The starting design is a 66-residue minibinder with three helices, and it lays the first against its target, the beta subunit of sulfopyruvate decarboxylase from Alphaproteobacteria. Every structure and binding effect here is computed rather than measured.

Target sequence: MTGLVRYQIFEKIMDQITDELVVSTIGQPCQEIFKIRDRPENFYMLGSMGMASSIGLGLAMSTDKKVVVLDGDSANIMNMGAFATMGFNAPGNLVHIIVDNEANGSTGFQPSFTARNVKLDQVAMACSIPNVTLIDQADEITPALSKALAADEMHTLVIKAEIGLMPGIDLLPLGALEIRDRFMKVVQS

Starting binder: SRARDFFELGMNLDMISYLARKGEGLEDLLEFIEDAIRHVSALGLPPELKRAFERAREEVERRIAQ

In silico complex, binder last:
Amino acid sequence: MTGLVRYQIFEKIMDQITDELVVSTIGQPCQEIFKIRDRPENFYMLGSMGMASSIGLGLAMSTDKKVVVLDGDSANIMNMGAFATMGFNAPGNLVHIIVDNEANGSTGFQPSFTARNVKLDQVAMACSIPNVTLIDQADEITPALSKALAADEMHTLVIKAEIGLMPGIDLLPLGALEIRDRFMKVVQS
Amino acid sequence: SRARDFFELGMNLDMISYLARKGEGLEDLLEFIEDAIRHVSALGLPPELKRAFERAREEVERRIAQ
């Protein structure tokens, strides 16, 4: 375990983001990323748990921009088939980051299958994703992320996190149409 | 391109799923979902997108029937 909660990991990630497109899985991750550093280049998912990696893959295959997917362990368990599609296509501009706190935040932190029998880094490797890194030390995050952001090959990072919420977090103050429309202006430019 | 279509349909699915949960415009959403399923099938897009739209249809139908 890195000893960090999800929002502290997001702080490290967003500190390195410049012009990359970001796709965030639904729920508290969106609220945390918004509070840390909102940008028009951030797509906050609202409705489709498990689809962040699939949406990010389609985006990465259709743009020259770097695409960073901020995902959770529960979301990936709901859509493990996405690893097969990512491994088959493996676009070099995709960075898929799984913050794995071994819990379901939407159910009040009940243990997820990654607390039991599922190793998402091994699933990603078995699906032929070319660069998969398991990160369980806090000082490994920044070097691994820097390498992934600079690369022209796809990277998946699985970062082991503690359970916890960002203090003072509020509901996302953006509407669904506002999120979509501002993001599409960026993608289309 | 198929990748762009997948991204845009996926983004719209996310918005539709959210609006369906809020109960807004359910009959219009159902019509849009049925059109999307036909487009996904006709374009040969990955099956996870079709399954996601089918789940959204079930949710909207459930809310209409309440």
């Amino acid at each position: 375990m890195t000893g960090l909660v999800r929002y502290q990991i997001f702080e490290k990630i967003m500190d390195q983001i410049t012009d990359e497109l970001v796709v965030s899985t639904i729920g508290q991750p969106c609220q945390e990323i918004f509070k840390i550093r909102d940008r028009p280049e951030n797509f906050y998912m609202l409705g489709s748990m498990g689809m962040a990696s699939s949406i990010g893959l389609g985006l990465a295959m259709s743009t020259d921009k770097k695409v960073v997917v901020l995902d959770g362990d529960s979301a990936n368990i709901m859509n493990m088939g996405a690893f097969a599609t990512m491994g088959f296509n493996a676009p070099g501009n995709l960075v898929h980051i799984i913050v794995d706190n071994e819990a379901n935040g939407s159910t009040g932190f009940q243990p997820s299958f990654t607390a039991r029998n599922v190793k998402l880094d091994q699933v990603a490797m078995a699906c032929s994703i070319p660069n998969v890194t398991l990160i369980d030390q806090a000082d490994e995050i920044t070097p691994a992320l820097s390498k992934a952001l600079a690369a022209d090959e796809m990277h998946t990072l699985v970062i082991k996190a503690e359970i916890g919420l960002m203090p003072g977090i509020d509901l996302l103050p953006l509407g669904a149409l506002e999120i979509r429309d501002r993001f599409m202006k960026v993608v289309q430019s | 391109s198929r990748a762009r279509d997948f991204f845009e349909l996926g983004m719209n699915l996310d918005m539709i799923s959210y609006l369906a949960r809020k109960g807004e415009g359910l009959e219009d959403l159902l019509e849009f979902i049925e059109d999307a399923i036909r487009h996904v099938s006709a374009l040969g897009l990955p099956p996870e997108l079709k399954r996601a739209f089918e789940r959204a249809r079930e949710e909207v139908e459930r809310r209409i029937a309440q």

On that helix, Phe7, Met11 and Met15 rest on a largely hydrophobic target surface, while Asp14 and Arg21 hydrogen-bond to a target loop around Leu46. Each mutant of the binder is made from, and compared with, the best design so far, called the baseline.

Can you say whether D28E, at a second-helix site with no lasting target contact, raises binding? It doesn't; predicted binding is flat. The longer glutamate finds no partner either, and the baseline stays.

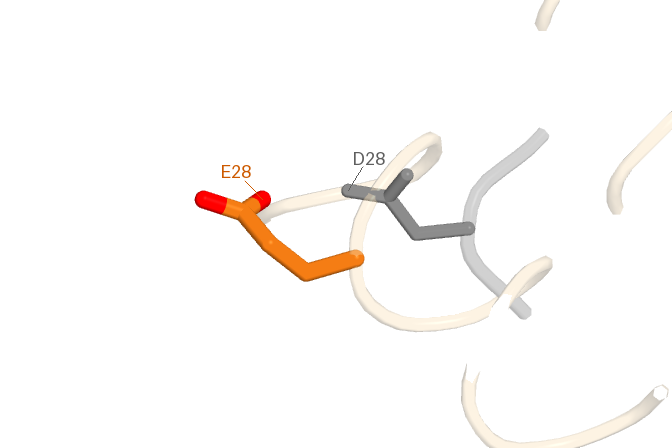
D28E, with the old side chain gray and the new one orange; target residues, blue in close-ups, are too distant to appear. In every panel, a dashed line is a polar contact in that particular model; the text counts only contacts that most of the models share.

Binder Ala3 touches target Met61, Phe6 touches target Ser54, and Met11 lies against target Phe43, Arg180 and Met184. Would A3V+F6Y+M11E make binding worse or better? Worse, by prediction, so it is dropped. The mutant has no reliable placement on the target. A charge at the greasy Met11 site is a plausible cause, though the other mutations may contribute.

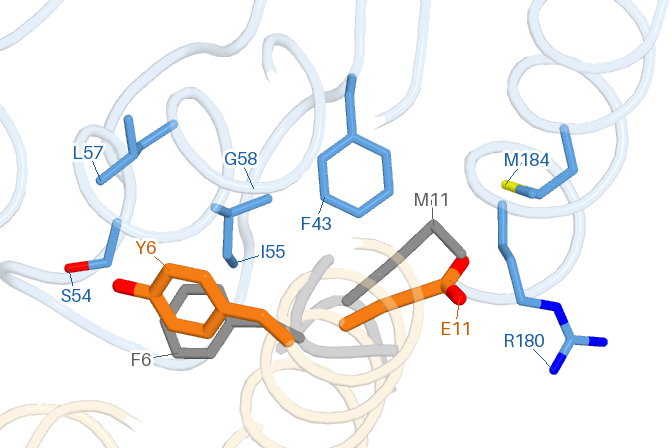
M11E and F6Y near target Phe43, Ser54, Arg180 and Met184.

A3Y+K50R+I64L changes the alanine beside target Met61 and two third-helix residues outside the interface. Does it leave affinity unchanged? No, predicted affinity increases, and this becomes the baseline. Tyr3 meets target Gly58 and Met61 and hydrogen-bonds to Asn89, while binder Leu13 and Leu49 pick up target Met51 and Thr85, respectively. The broader interface may help, but no single mutation can take the credit.

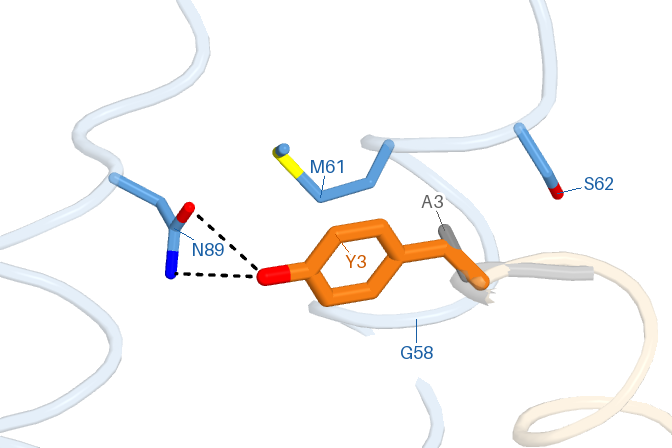
A3Y with target Gly58, Met61, Ser62 and Asn89.

Binder Phe7 nestles among target Ile55, Gly58, Leu59, Phe183 and Met184. In what direction, if any, would F7L move binding? Sharply downward in the prediction, with no convincing bound arrangement, so Phe7 stays. Leucine is hydrophobic too, which suggests this pocket needs the ring's size and flat shape.

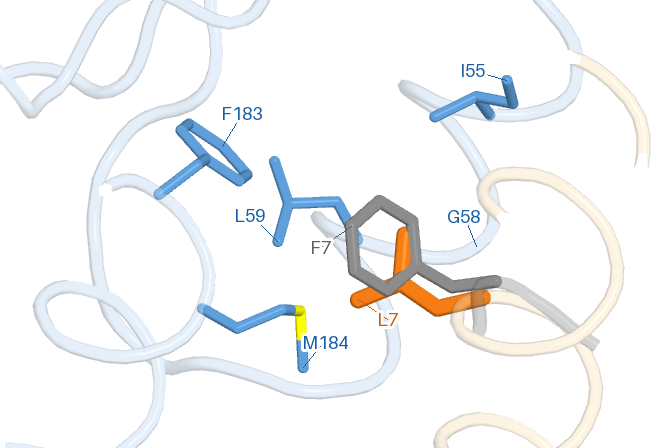
F7L among target Ile55, Gly58, Leu59, Phe183 and Met184.

Binder Tyr18 leans on target Leu46. Does Y18H raise binding? It doesn't; computed binding is about level, and tyrosine is retained. Histidine touches the same leucine, so either ring seems to serve.

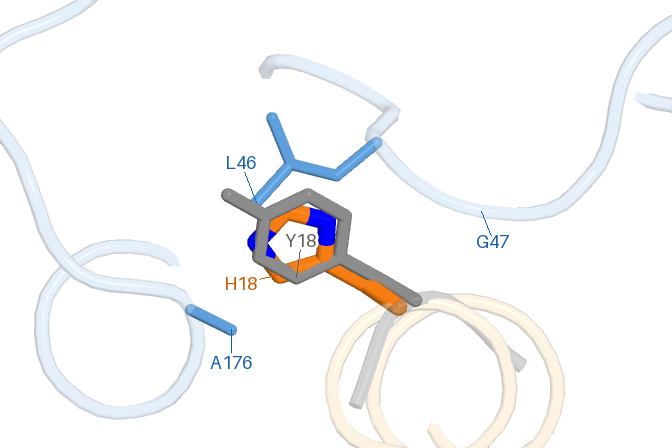
Y18H beside target Leu46, Gly47 and Ala176.

Binder Arg4 touches target Ser62, and Asp14 hydrogen-bonds to the target backbone at Leu46, Gly47 and Ser48. Hypothetically, would R4F+D14K make a worse binder or a better one? Far worse in the model, which cannot place it confidently, and it is discarded. A carboxylate can accept hydrogen bonds from backbone NH groups and lysine cannot, a likely explanation, although R4F may also matter.

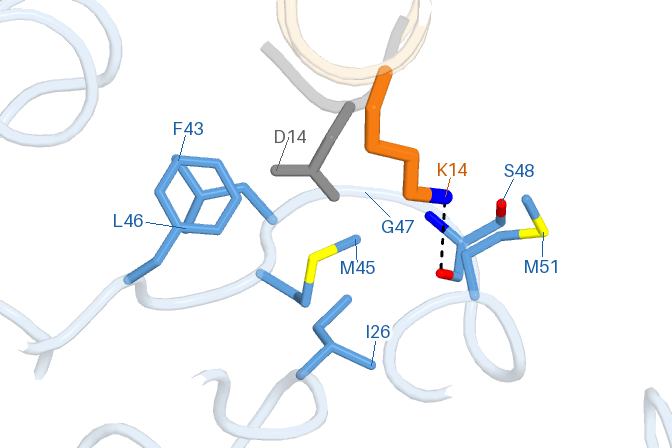
D14K with target Met45, Leu46, Gly47 and Ser48.

Does S41D, at a second-helix position with no steady hold on the target, leave affinity as it is? No, predicted affinity rises greatly, giving a new baseline. Asp41 makes no steady contact either. Elsewhere, binder Phe6 gains target Leu57 and Leu13 gains target Ser48, while other contacts lapse, including Tyr3's bond to target Asn89. These shifts don't explain so large a gain.

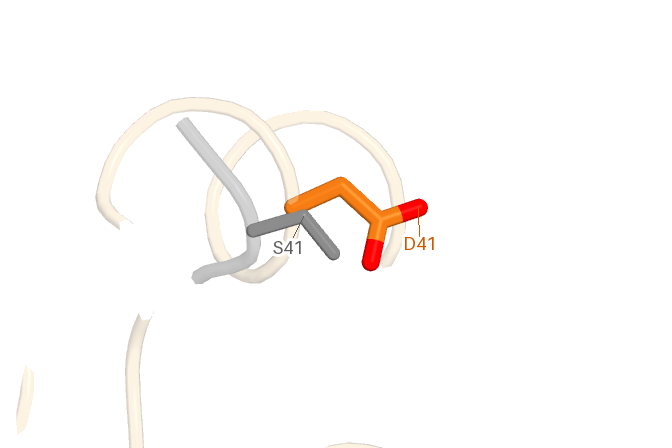
S41D, with no target residue near enough to draw.

On the binder's third helix, Glu48 hydrogen-bonds to target Thr85 and Leu49 grazes target Met51. Which way, if any, would E48Y+L49F move binding? Steeply downward, as modelled, and the pair is rejected. Tyr48 rests on target Met51 without the Thr85 bond, Phe49 has no stable partner, and binder Pro46 also loses Thr85. Giving up that polar foothold may be part of the cost.

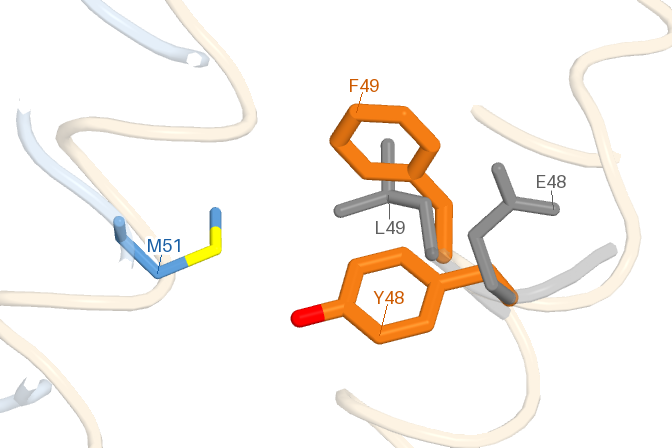
E48Y+L49F near target Met51, with the old binder laid onto the new pose.

Neither Asn12 nor the loop residue Gly25 consistently touches the target in this baseline. Can you say whether N12A+G25E raises binding? It does in the prediction, and both mutations carry forward. Neither new residue makes a lasting contact, so the interface offers no explanation; alanine's preference for helices is one possibility.

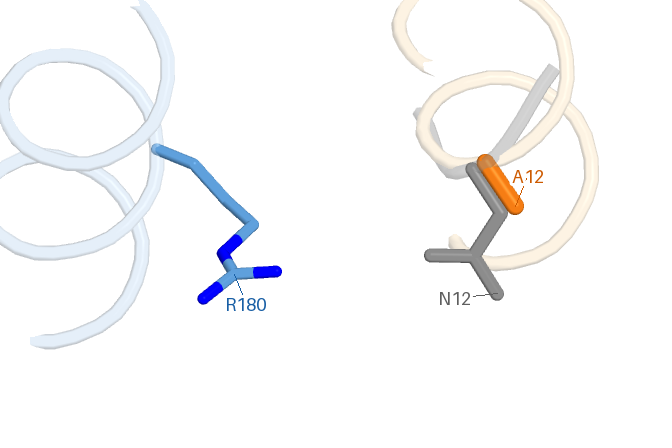
N12A near target Arg180.

Binder Arg4 bonds to the backbone of target Ser62, Phe7 fills its pocket, and Met11 touches target Phe43, Arg180 and Met184. Would R4E+F7T+M11A bind worse or better? Far worse, by prediction, with no dependable pose, so the baseline holds. Shrinking two large hydrophobic side chains probably hollows out the interface, though the charge reversal could add to the loss.

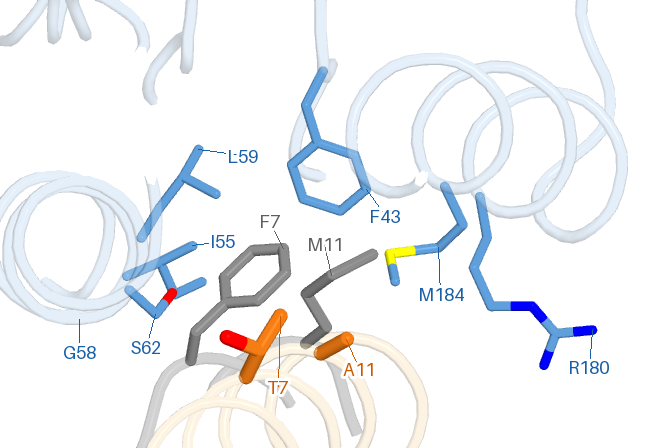
F7T and M11A laid onto the earlier design's pose, near target Phe43, Ile55, Leu59 and Met184.

Binder Phe6 lies on target Ser54, Leu57 and Gly58, next to the Phe7 pocket, and Ser17 touches target Gly47 and Ser48. Does F6N+F7Y+S17D leave affinity intact? No, predicted affinity drops steeply, and the mutant is set aside without a trustworthy pose. All three mutations add polarity, which may be costly to bury.

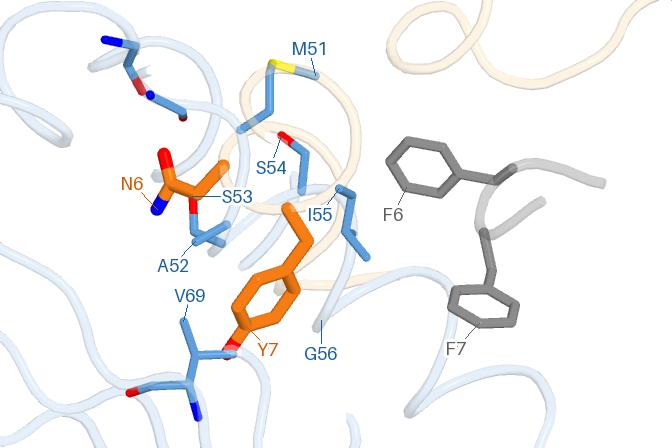
F7Y and F6N laid onto the earlier design's pose, near target Met51, Ser54 and Ile55.

M11I+D14V replaces the methionine on target Phe43, Arg180 and Met184 and the aspartate that grips the target loop. In what direction, if any, would binding move? Far downward in the model, so neither is kept. Ile11 loses target Met184, and Val14 touches target Phe43, Met45 and Leu46 but makes no hydrogen bonds. Hydrophobic contact seems a poor substitute for those bonds, though the two effects cannot be separated.

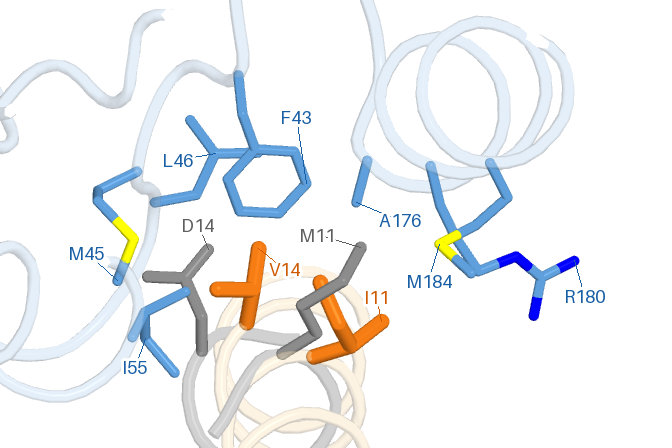
D14V and M11I with target Phe43, Met45, Leu46, Arg180 and Met184.

Binder Arg4 hydrogen-bonds to target Ser62, Arg21 to target Leu46 and Gly47, and Glu48 to target Thr85. Does R4N+R21N+E48S raise binding? It doesn't; it greatly lowers predicted binding and is dropped. No clear docking emerges, perhaps because the shorter side chains, though polar, cannot reach the old partners.

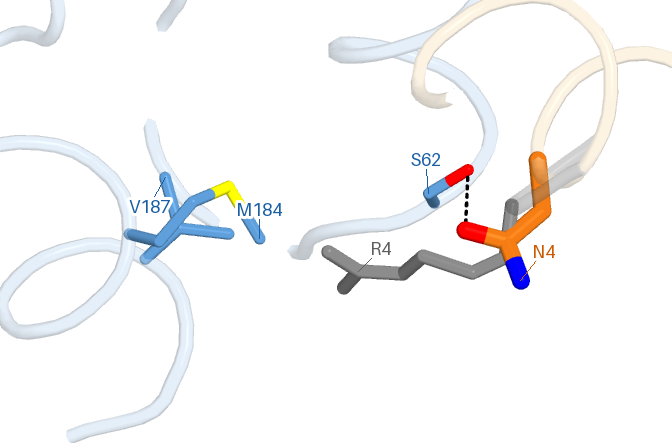
R4N near target Ser62, Met184 and Val187.

Binder Tyr3 now touches only target Met61, and Glu34 has no regular target contact. Would Y3A+E34D make binding worse or better? Better, by prediction, and it becomes the baseline. The restored alanine touches target Met61 and Ser62. Tyrosine thus looks dispensable in this background, but E34D may share in the gain.

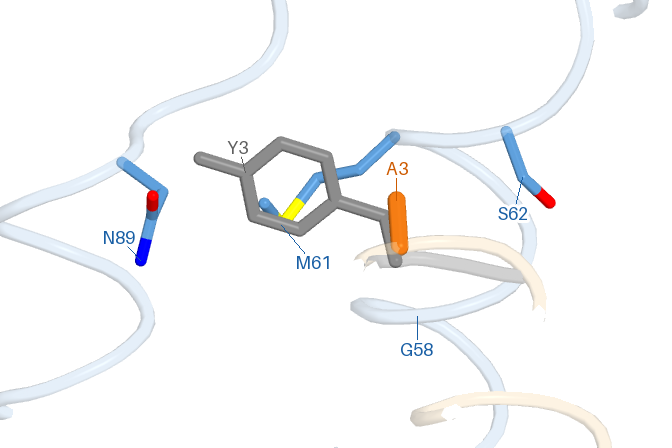
Y3A with target Gly58, Met61, Ser62 and Asn89.

Binder Arg21 hydrogen-bonds to the backbone of target Leu46 and Gly47. Does R21Y leave affinity intact? No, computed affinity falls a long way, and arginine stays. Tyr21 holds no steady contact, suggesting that this loop suits arginine's reach and its ability to donate bonds to several carbonyls.

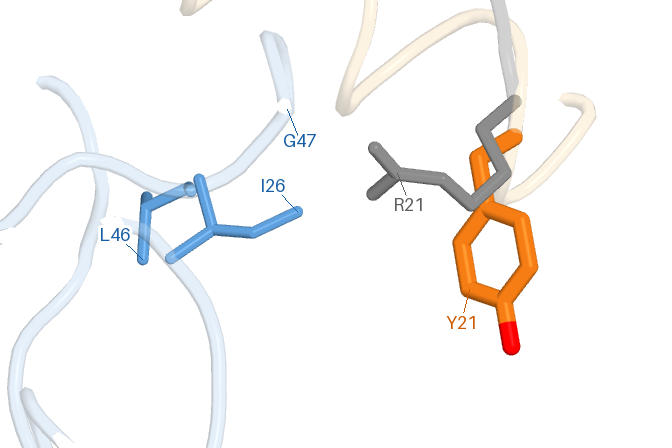
R21Y near target Ile26, Leu46 and Gly47.

Binder Met11 sits against target Phe43 and Met184. Which way, if any, would M11F move binding? Strongly downward, as predicted, so it is not adopted. Phe11 keeps target Phe43 and reaches Ala176, Leu177 and Arg180, but loses Met184. Binder Ala3 and Arg4 also let go of target Met61 and Ser62, respectively. The rigid ring appears to push the helix out of position.

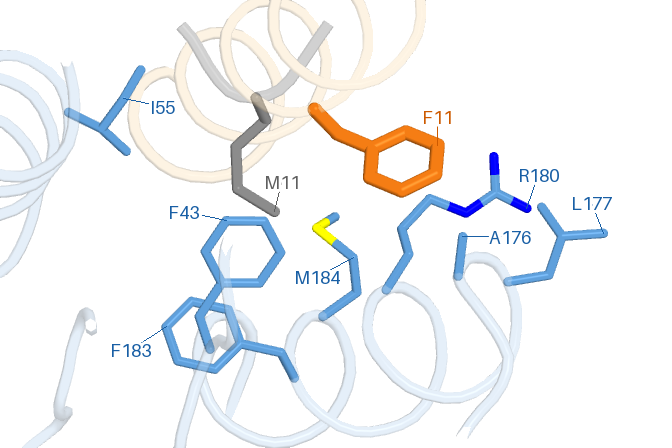
M11F among target Phe43, Ala176, Leu177, Arg180 and Met184.

Binder Gly10 just brushes target Ile55, while binder Arg55 makes no lasting contact. Can you say whether G10K+R55L raises binding? It doesn't; predicted binding is much lower, with no credible pose, and the baseline stands. Lysine may find no room where glycine faces the target, though R55L could also disturb the binder.

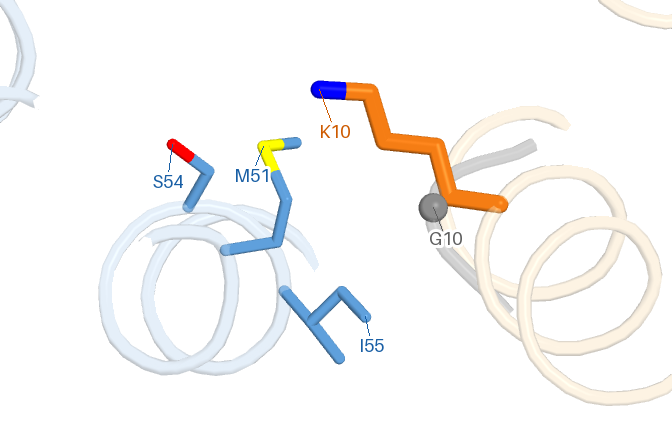
G10K near target Met51, Ser54 and Ile55.

Binder Arg4 holds target Ser62, Phe6 covers target Ser54, Leu57 and Gly58, and Asp14 bonds to the target loop. Hypothetically, would R4V+F6Q+D14Y bind worse or better? Far worse in the model, which leaves its placement uncertain, and it is discarded. Losing an aromatic contact and two backbone anchors together is the likely cause.

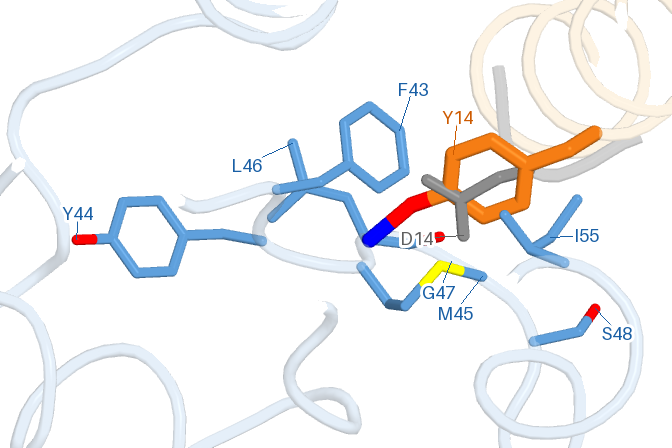
D14Y with target Phe43, Met45, Leu46, Gly47 and Ser48.

The best design overall is the baseline reached with Y3A+E34D. It differs from the start by N12A+G25E+E34D+S41D+K50R+I64L and is predicted to bind far better, with a confidently modelled interface.

Final binder: SRARDFFELGMALDMISYLARKGEELEDLLEFIDDAIRHVDALGLPPELRRAFERAREEVERRLAQ

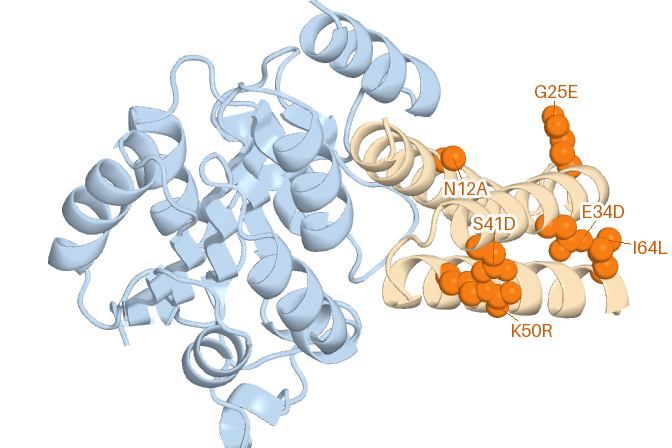
The final complex, with the target pale blue, the binder pale orange and side chains that differ from the start as orange spheres.

None of the retained mutations steadily touches the target, so positions outside the interface are worth exploring, even though contacts don't explain their benefit.

At the interface, the predictions favor a first helix with closely fitted hydrophobic residues: phenylalanine at 7 for the target pocket around Ile55, Leu59 and Phe183, and flexible methionine at 11 against target Phe43 and Met184. Binder Phe6, Leu13 and Met15 extend that surface, though the last two were never varied. For the target's Leu46 to Ser48 loop, they favor side chains that hydrogen-bond to backbone: arginine at 21 and, judging from combined mutants, aspartate at 14. Combined mutants also argue for keeping binder Arg4, Gly10 and Glu48. Position 18 accepts tyrosine or histidine, and position 3 alanine or tyrosine. The predictions advise against shrinking the ring at 7, putting a ring at 11, adding charge to the hydrophobic face, or trading the loop's hydrogen bonds for bulk.